Student: The site mixes oily and aromatic side chains with charged ones along the target's helices. How does a binder cover the greasy parts without stranding a charge? The target is a HEPN domain-containing protein from a Candidatus Woesearchaeota archaeon, and the binder is an 87-residue minibinder.

Target sequence: MKSFKDYLEGGVVKRRFDNKSKALKEESMNKFFFLEQTAALLSEQNANTFVELTYDAIMLLLRAKLSEAGYKAQGLGAHEAEIAFFEDALEKKELAMLDKLRYYRNGSVYYGEKLTEGYAKKVIAFAKEIKEKLV

Starting binder: MLELVKRSLRGLLQMMQGNKLTRGIAAEAEEELDQGEGIDTVESLKRFMRRILRKVQAVAAEVPEDDEENQDNLFWIRKLLQIFLSV

The predicted pose of the binder on its target:
């Protein structure tokens, strides 16, 4: 994984000061709340969808904090760059989990890979830990 | 299960009220849900939610691909409805 500075020099990340970070944070918290309220609906049939939505909620929080710092990632490689911003704030195992979720989300969308209910439960628990660490 | 999904759906409809593109869909759906007419089983609730999903999909088809905020919001709404429908 490239450093955040490499993404900035490469143009995937740009300096942008706007007033969007508060709205993004509020939206991410709403998404975490909905996932928590709907966790009882988790099943083998919807496990992929739960993992997908949970990953998106996490990434929205990361984007909110990136925006707070005055940066925006866009285009190819944006998700990697957003994760790279947190190399010092997250443990190596947490960063690896985010990268694996990015892979599974891509696989779920393009290849139809089926994830288990048990795995989705682990992803939901991980998301709660990330939320507590970064909020 | 029926009441859990109904409660979750009401929460989603409330969130949809905050978006200009889905506000009308949400308002109509809340009115129908408040009436309770023919929405008293899991199957009738699923039929109702499929109607909502179809309307949201139609709105999503009109959103420009570079309107990332609305694309993300409509994606989230559609996926939540799919979870509700999977019950």
């Amino acid at each position: 994984m490239k450093s955040f500075k490499d993404y900035l020099e490469g143009g995937v990340v740009k300096r942008r000061f706007d007033n969007k970070s508060k709205a993004l944070k509020e939206e991410s918290m709403n998404k975490f709340f909905f996932l928590e309220q709907t966790a009882a609906l988790l099943s083998e049939q919807n496990a992929n969808t739960f993992v997908e939505l949970t990953y998106d909620a996490i990434m929205l929080l990361l984007r909110a904090k990136l925006s707070e710092a005055g940066y925006k990632a866009q285009g190819l490689g944006a998700h990697e760059a957003e994760i790279a911003f947190f190399e010092d704030a997250l443990e190596k195992k947490e960063l690896a989990m985010l990268d694996k979720l990015r892979y599974y989300r891509n696989g779920s969308v393009y290849y139809g890979e089926k994830l288990t209910e048990g795995y989705a439960k682990k992803v939901i628990a991980f998301a709660k830990e990330i939320k507590e660490k970064l909020v | 299960m029926l009441e859990l999904v109904k409660r979750s759906l009401r929460g989603l409809l409330q969130m949809m009220q905050g978006n200009k593109l889905t506000r009308g869909i949400a308002a109509e759906a809340e009115e129908e849900l408040d009436q309770g007419e023919g929405i008293d089983t899991v199957e009738s609730l699923k039929r109702f939610m499929r109607r909502i999903l179809r309307k949201v999909q139609a709105v999503a088809a009109e959103v420009p691909e570079d309107d990332e905020e609305n694309q993300d919001n409509l994606f989230w709404i559609r996926k939540l409805l799919q979870i509700f429908l999977s019950v």

Tutor: It has to match the chemistry patch by patch. All structures and effects here are predicted, with no binding measurements behind them. Each mutant is compared with the baseline, the best design so far.

Student: Take F to E at position 75, in binder helix 4. The phenylalanine grazes target E52, L53, D56 and R105. Is this a stronger or weaker candidate?

Tutor: Neither; predicted binding seems equivalent, so the baseline stays. The glutamate finds no steady partner, while binder K79 gains a salt bridge with target D56 but nears the positive R105. The ring appears dispensable.

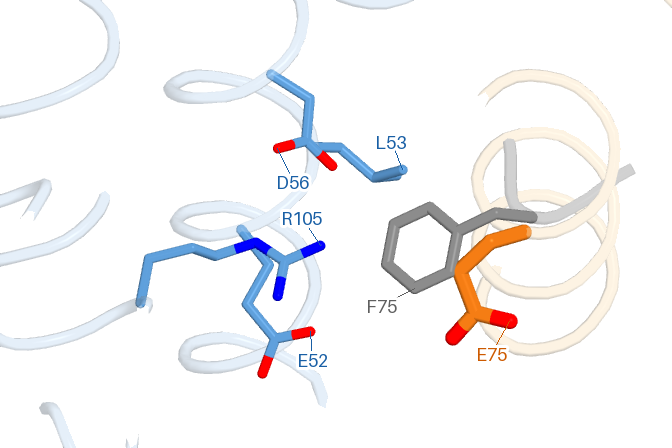
F to E at position 75 beside target E52, L53, D56 and R105, with the old side chain gray, the new one orange and target residues blue. Only one of the repeated predictions is pictured each time, with dashes for its possible hydrogen bonds; only those that persist from model to model count as bonds in the text.

Student: What is the net effect of M to V at position 49, in helix 3? The methionine has no steady target contact.

Tutor: Essentially none in predicted binding, and the swap is not kept. Valine also stays clear of the target, which probably explains the indifference.

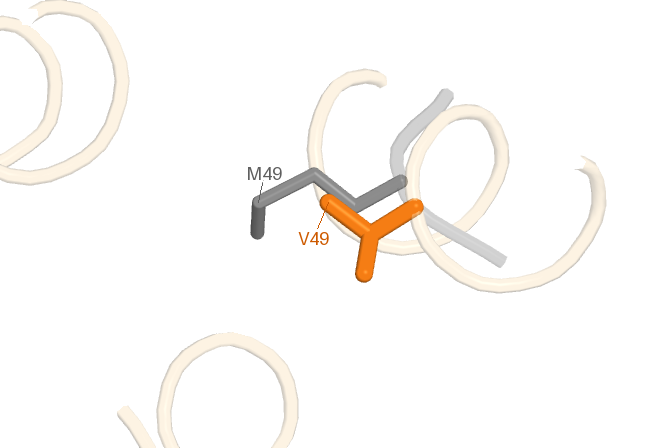
M to V at position 49, with no target residue close enough to draw.

Student: Next is I to E at position 83, in helix 4, where isoleucine nestles against target L41, T49 and F50. Suppose I claim this binds better.

Tutor: I disagree; it is predicted to bind far worse. No reliable bound arrangement emerges. Burying a carboxylate in this largely nonpolar patch would probably cost its surrounding water with little in return.

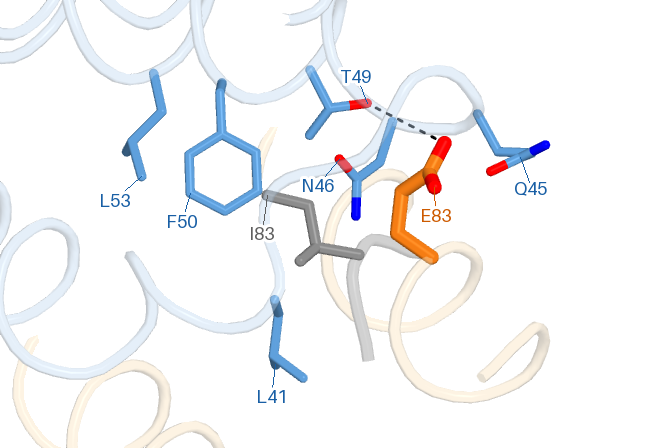
I to E at position 83, near target L41, T49 and F50.

Student: Stronger or weaker with K to E at position 79? The lysine lies against target T49 and L53 and forms a salt bridge with E52.

Tutor: Weaker, the prediction suggests. Glutamate still touches L53 but puts a negative charge beside E52, and binder I83 loses target L41. Turning attraction into repulsion is the likely cost.

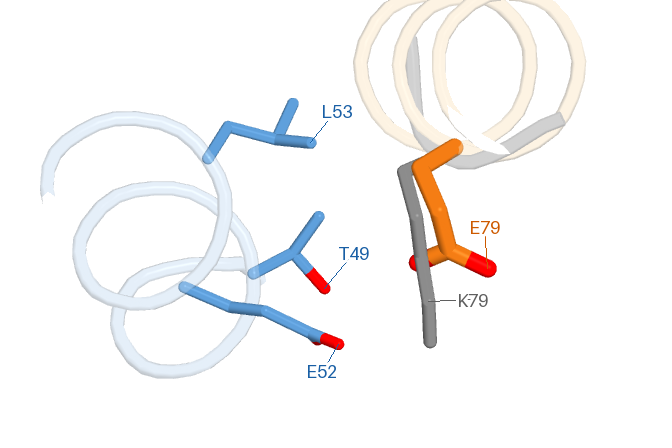
K to E at position 79, with target T49, E52 and L53.

Student: What is the net effect of L to Y at position 12, in helix 1? The leucine only brushes target F34.

Tutor: A net loss in predicted binding. Tyrosine does settle against F34, but binder L4 loses target L41. The bulkier ring may nudge helix 1 out of position.

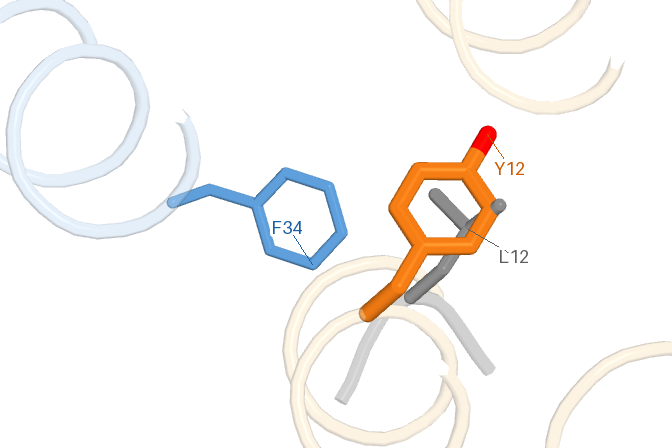
L to Y at position 12, beside target F34.

Student: Now pair L to Y at position 12 with F to L at position 75. The old residues lightly touch target F34 and the patch around E52, respectively. My claim: this binds better.

Tutor: The prediction disagrees; it binds worse. Y12 again meets F34, and L75 has no steady contact. Binder N73 and W76 gain hydrogen bonds to target K31 and the L53 backbone, while binder K79 loses target T49. The leucine evidently fails to rescue the tyrosine.

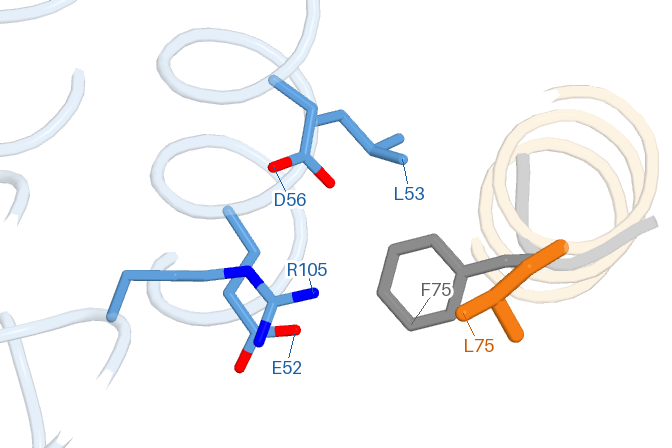
F to L at position 75, part of the double swap, near target E52, L53, D56 and R105.

Student: Consider F to Y at position 84, in helix 4, where phenylalanine rests on target T38 and L41. Stronger or weaker?

Tutor: Stronger, by prediction, and it becomes the baseline. Tyrosine itself only skims target F34, T38 and L41. However, binder M1 gains contact with L41, L12 with F34, and S8 hydrogen-bonds to target Q37. The benefit may be indirect, through better seating of helix 1.

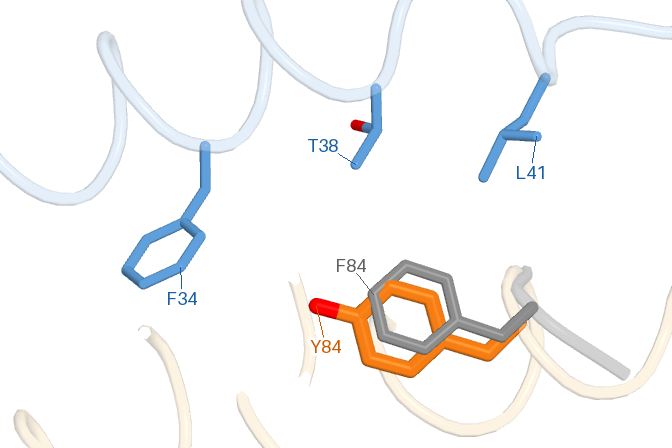
F to Y at position 84, with target F34, T38 and L41.

Student: What is the net effect of L to F at position 80 with I to V at position 83? Here L80 touches target F34 and L53, and I83 touches L41, T49, F50 and L53.

Tutor: A large loss in predicted binding. F80 reaches additionally to target L35 and T38, while V83 keeps only T49 and F50. Binder S8 and L12 lose their partners. Crowding at 80 or a gap at 83 could be responsible; this mutant cannot separate them.

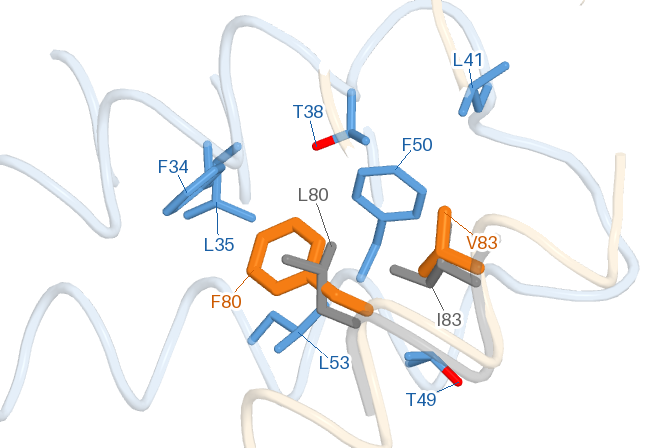
L to F at position 80 and I to V at position 83, among target F34, L41, T49, F50 and L53.

Student: E to K at position 69 replaces a glutamate that forms a salt bridge with target K20. Claim: it binds better.

Tutor: I disagree; predicted binding is about equal, so the baseline stands. Lysine has no steady contact, and binder I83 loses target L53. The bridge seems to be worth little, perhaps because water competes for both charges.

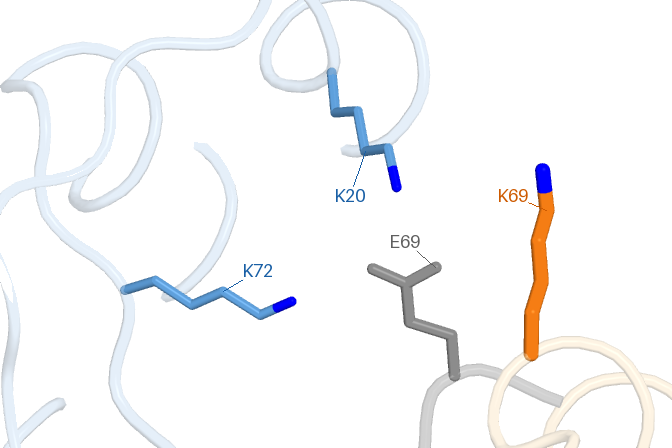
E to K at position 69, with target K20 and K72.

Student: Stronger or weaker with G to P at position 11, in helix 1? The glycine hardly reaches target F34.

Tutor: Weaker, as modelled. Proline leans on F34, and binder Y84 sits closer against target T38 and L41, but binder V5 loses L41. Proline lacks the backbone hydrogen a helix needs, so it may distort helix 1.

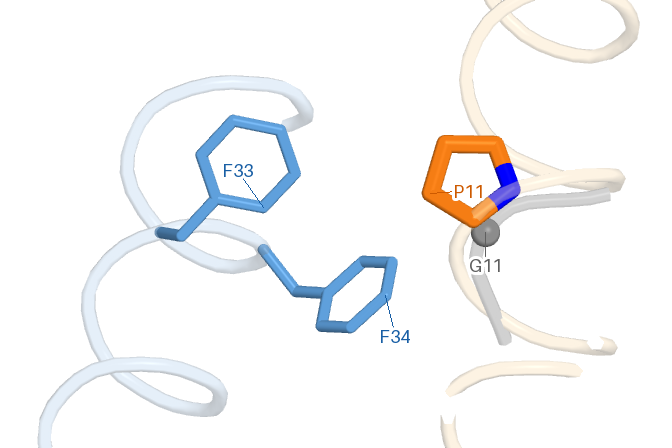
G to P at position 11, near target F33 and F34.

Student: What is the net effect of L to M at position 4 with V to T at position 5? Both old residues press on target L41.

Tutor: A large predicted loss. M4 only grazes L41, T5 has no steady contact, and binder S8 and L12 lose target Q37 and F34. Loosening the nonpolar cover over L41 may unseat the helix, though neither swap can be blamed individually.

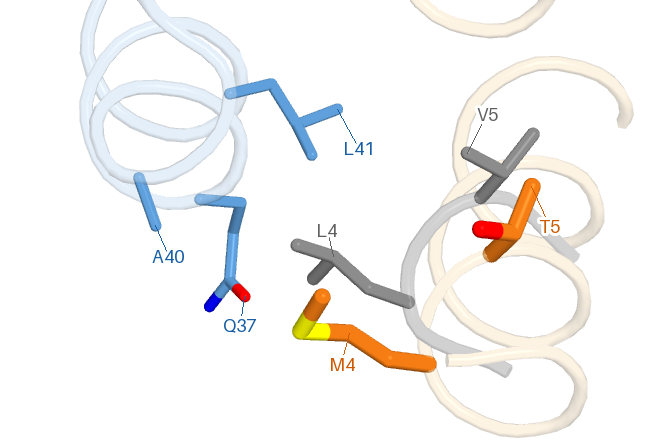
L to M at position 4 and V to T at position 5, near target Q37, A40 and L41.

Student: M to F at position 1 changes the binder's tip, which also rests on target L41. Claim: this binds better.

Tutor: I disagree; it is expected to bind far worse. Phenylalanine keeps the L41 contact and binder Y84 closes in on target T38 and L41, while binder S8 loses its hydrogen bond to Q37. These modest changes don't explain so large a drop.

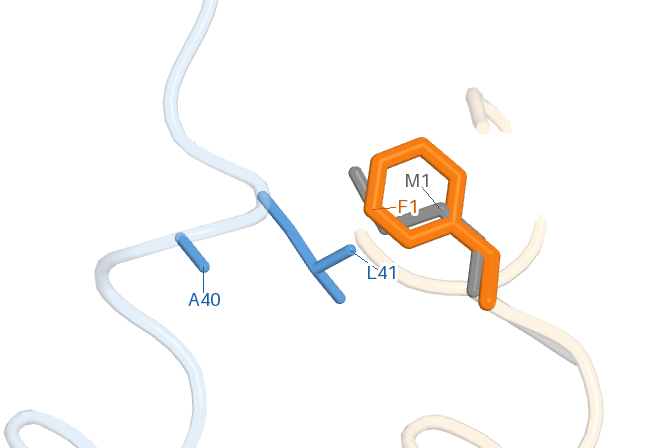
M to F at position 1, beside target A40 and L41.

Student: Take G to Q at position 11, again replacing that faint touch on target F34. Stronger or weaker?

Tutor: Stronger in the prediction, and it joins Y84 in the baseline. Glutamine lies against target F33 and F34 and hydrogen-bonds to Q37. Unlike proline, it suits a helix, and its length probably lets it cover the rings while its amide finds a polar partner.

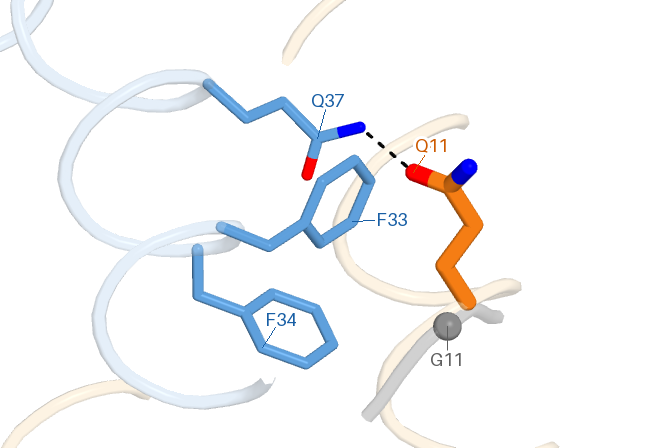
G to Q at position 11, with target F33, F34 and Q37.

Student: What is the net effect of L to F at position 80 alone? The leucine contacts target F34 and L53.

Tutor: A large loss in predicted binding. The ring adds target L35 and T38, but binder S8 loses Q37, Q11 loses F33 and W76 loses F34. It probably wedges its neighbours away. So this swap is harmful even without valine at 83.

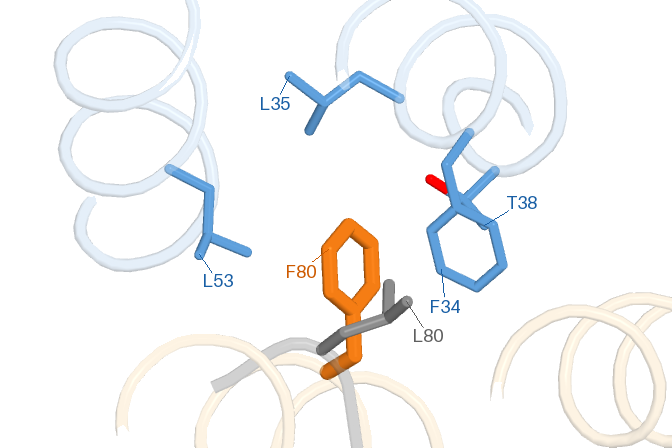
L to F at position 80, among target F34, L35, T38 and L53.

Student: Now A to L at position 60, in helix 3, with F to A at position 75. A60 has no steady target contact, and F75 currently leans on target R105. Claim: this binds better.

Tutor: I agree, as a prediction, and both swaps enter the baseline. Neither new residue holds the target, but binder K79 gains a salt bridge with target D56 while nearing R105. Removing the ring may free the lysine, yet glutamate at 75 allows the same bridge without a gain. Leucine might steady the binder's fold; the credit cannot be divided.

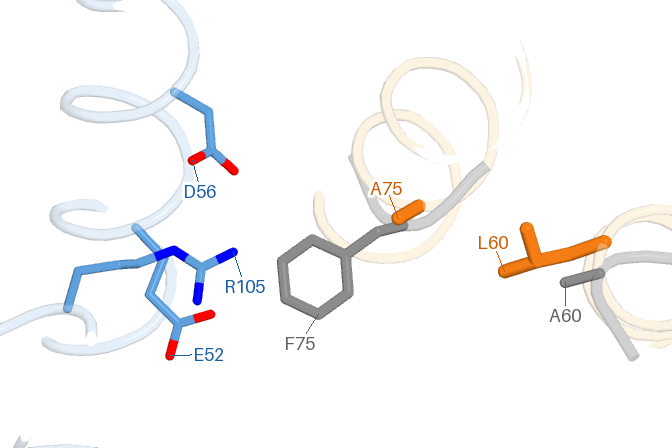
F to A at position 75 and A to L at position 60, with target E52, D56 and R105.

Student: Stronger or weaker with Y to L at position 84? The tyrosine lightly touches target F34, T38 and L41.

Tutor: Much weaker, by prediction, so tyrosine stays. Leucine retains only a faint touch on L41. An aromatic ring may be needed to fill this space and support helix 1.

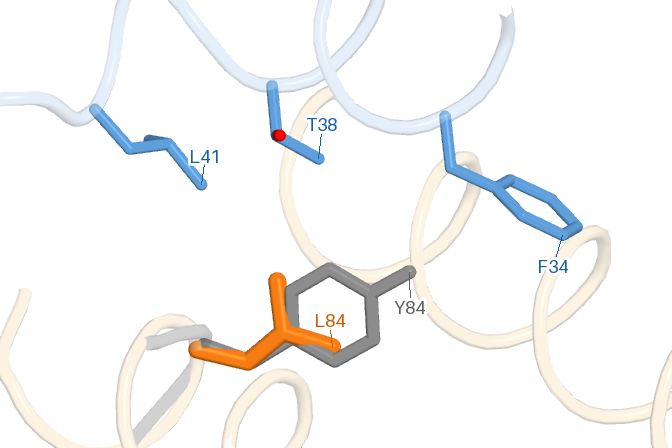
Y to L at position 84, with target F34, T38 and L41.

Student: Which design comes out best overall?

Tutor: The one carrying Q11, L60, A75 and Y84. It is predicted to bind far better than the start, with a confidently modelled interface.

Final binder: MLELVKRSLRQLLQMMQGNKLTRGIAAEAEEELDQGEGIDTVESLKRFMRRILRKVQAVLAEVPEDDEENQDNLAWIRKLLQIYLSV

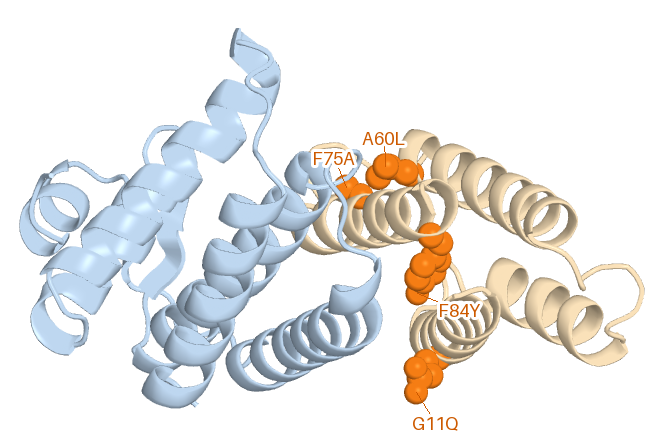
The final complex, with the target pale blue, the binder pale orange and side chains that differ from the start as orange spheres.

Student: So what does this target want from a binder?

Tutor: The predictions favor closely fitted nonpolar cover from helices 1 and 4. Binder M1, L4, V5 and V87 surround target L41, and I83 joins them while reaching T49 and F50. Binder L12, M15 and L80 cover target F34, while W76 spans K31, F34, L35 and L53, though the tryptophan is never varied.

They also favor tyrosine at 84, a positive side chain at 79 facing target E52 and D56, and glutamine at 11 against F33 and F34, although its hydrogen bond to Q37 is absent from the final model. Position 75 needs no ring, and the salt bridge from 69 appears optional.

They disfavor negative charge at 79 or 83, proline at 11, leucine at 84, loosening positions 4 and 5 together, and aromatic replacements at 1, 12 or 80. An added contact seems worthwhile only when the neighbouring side chains can keep their fit.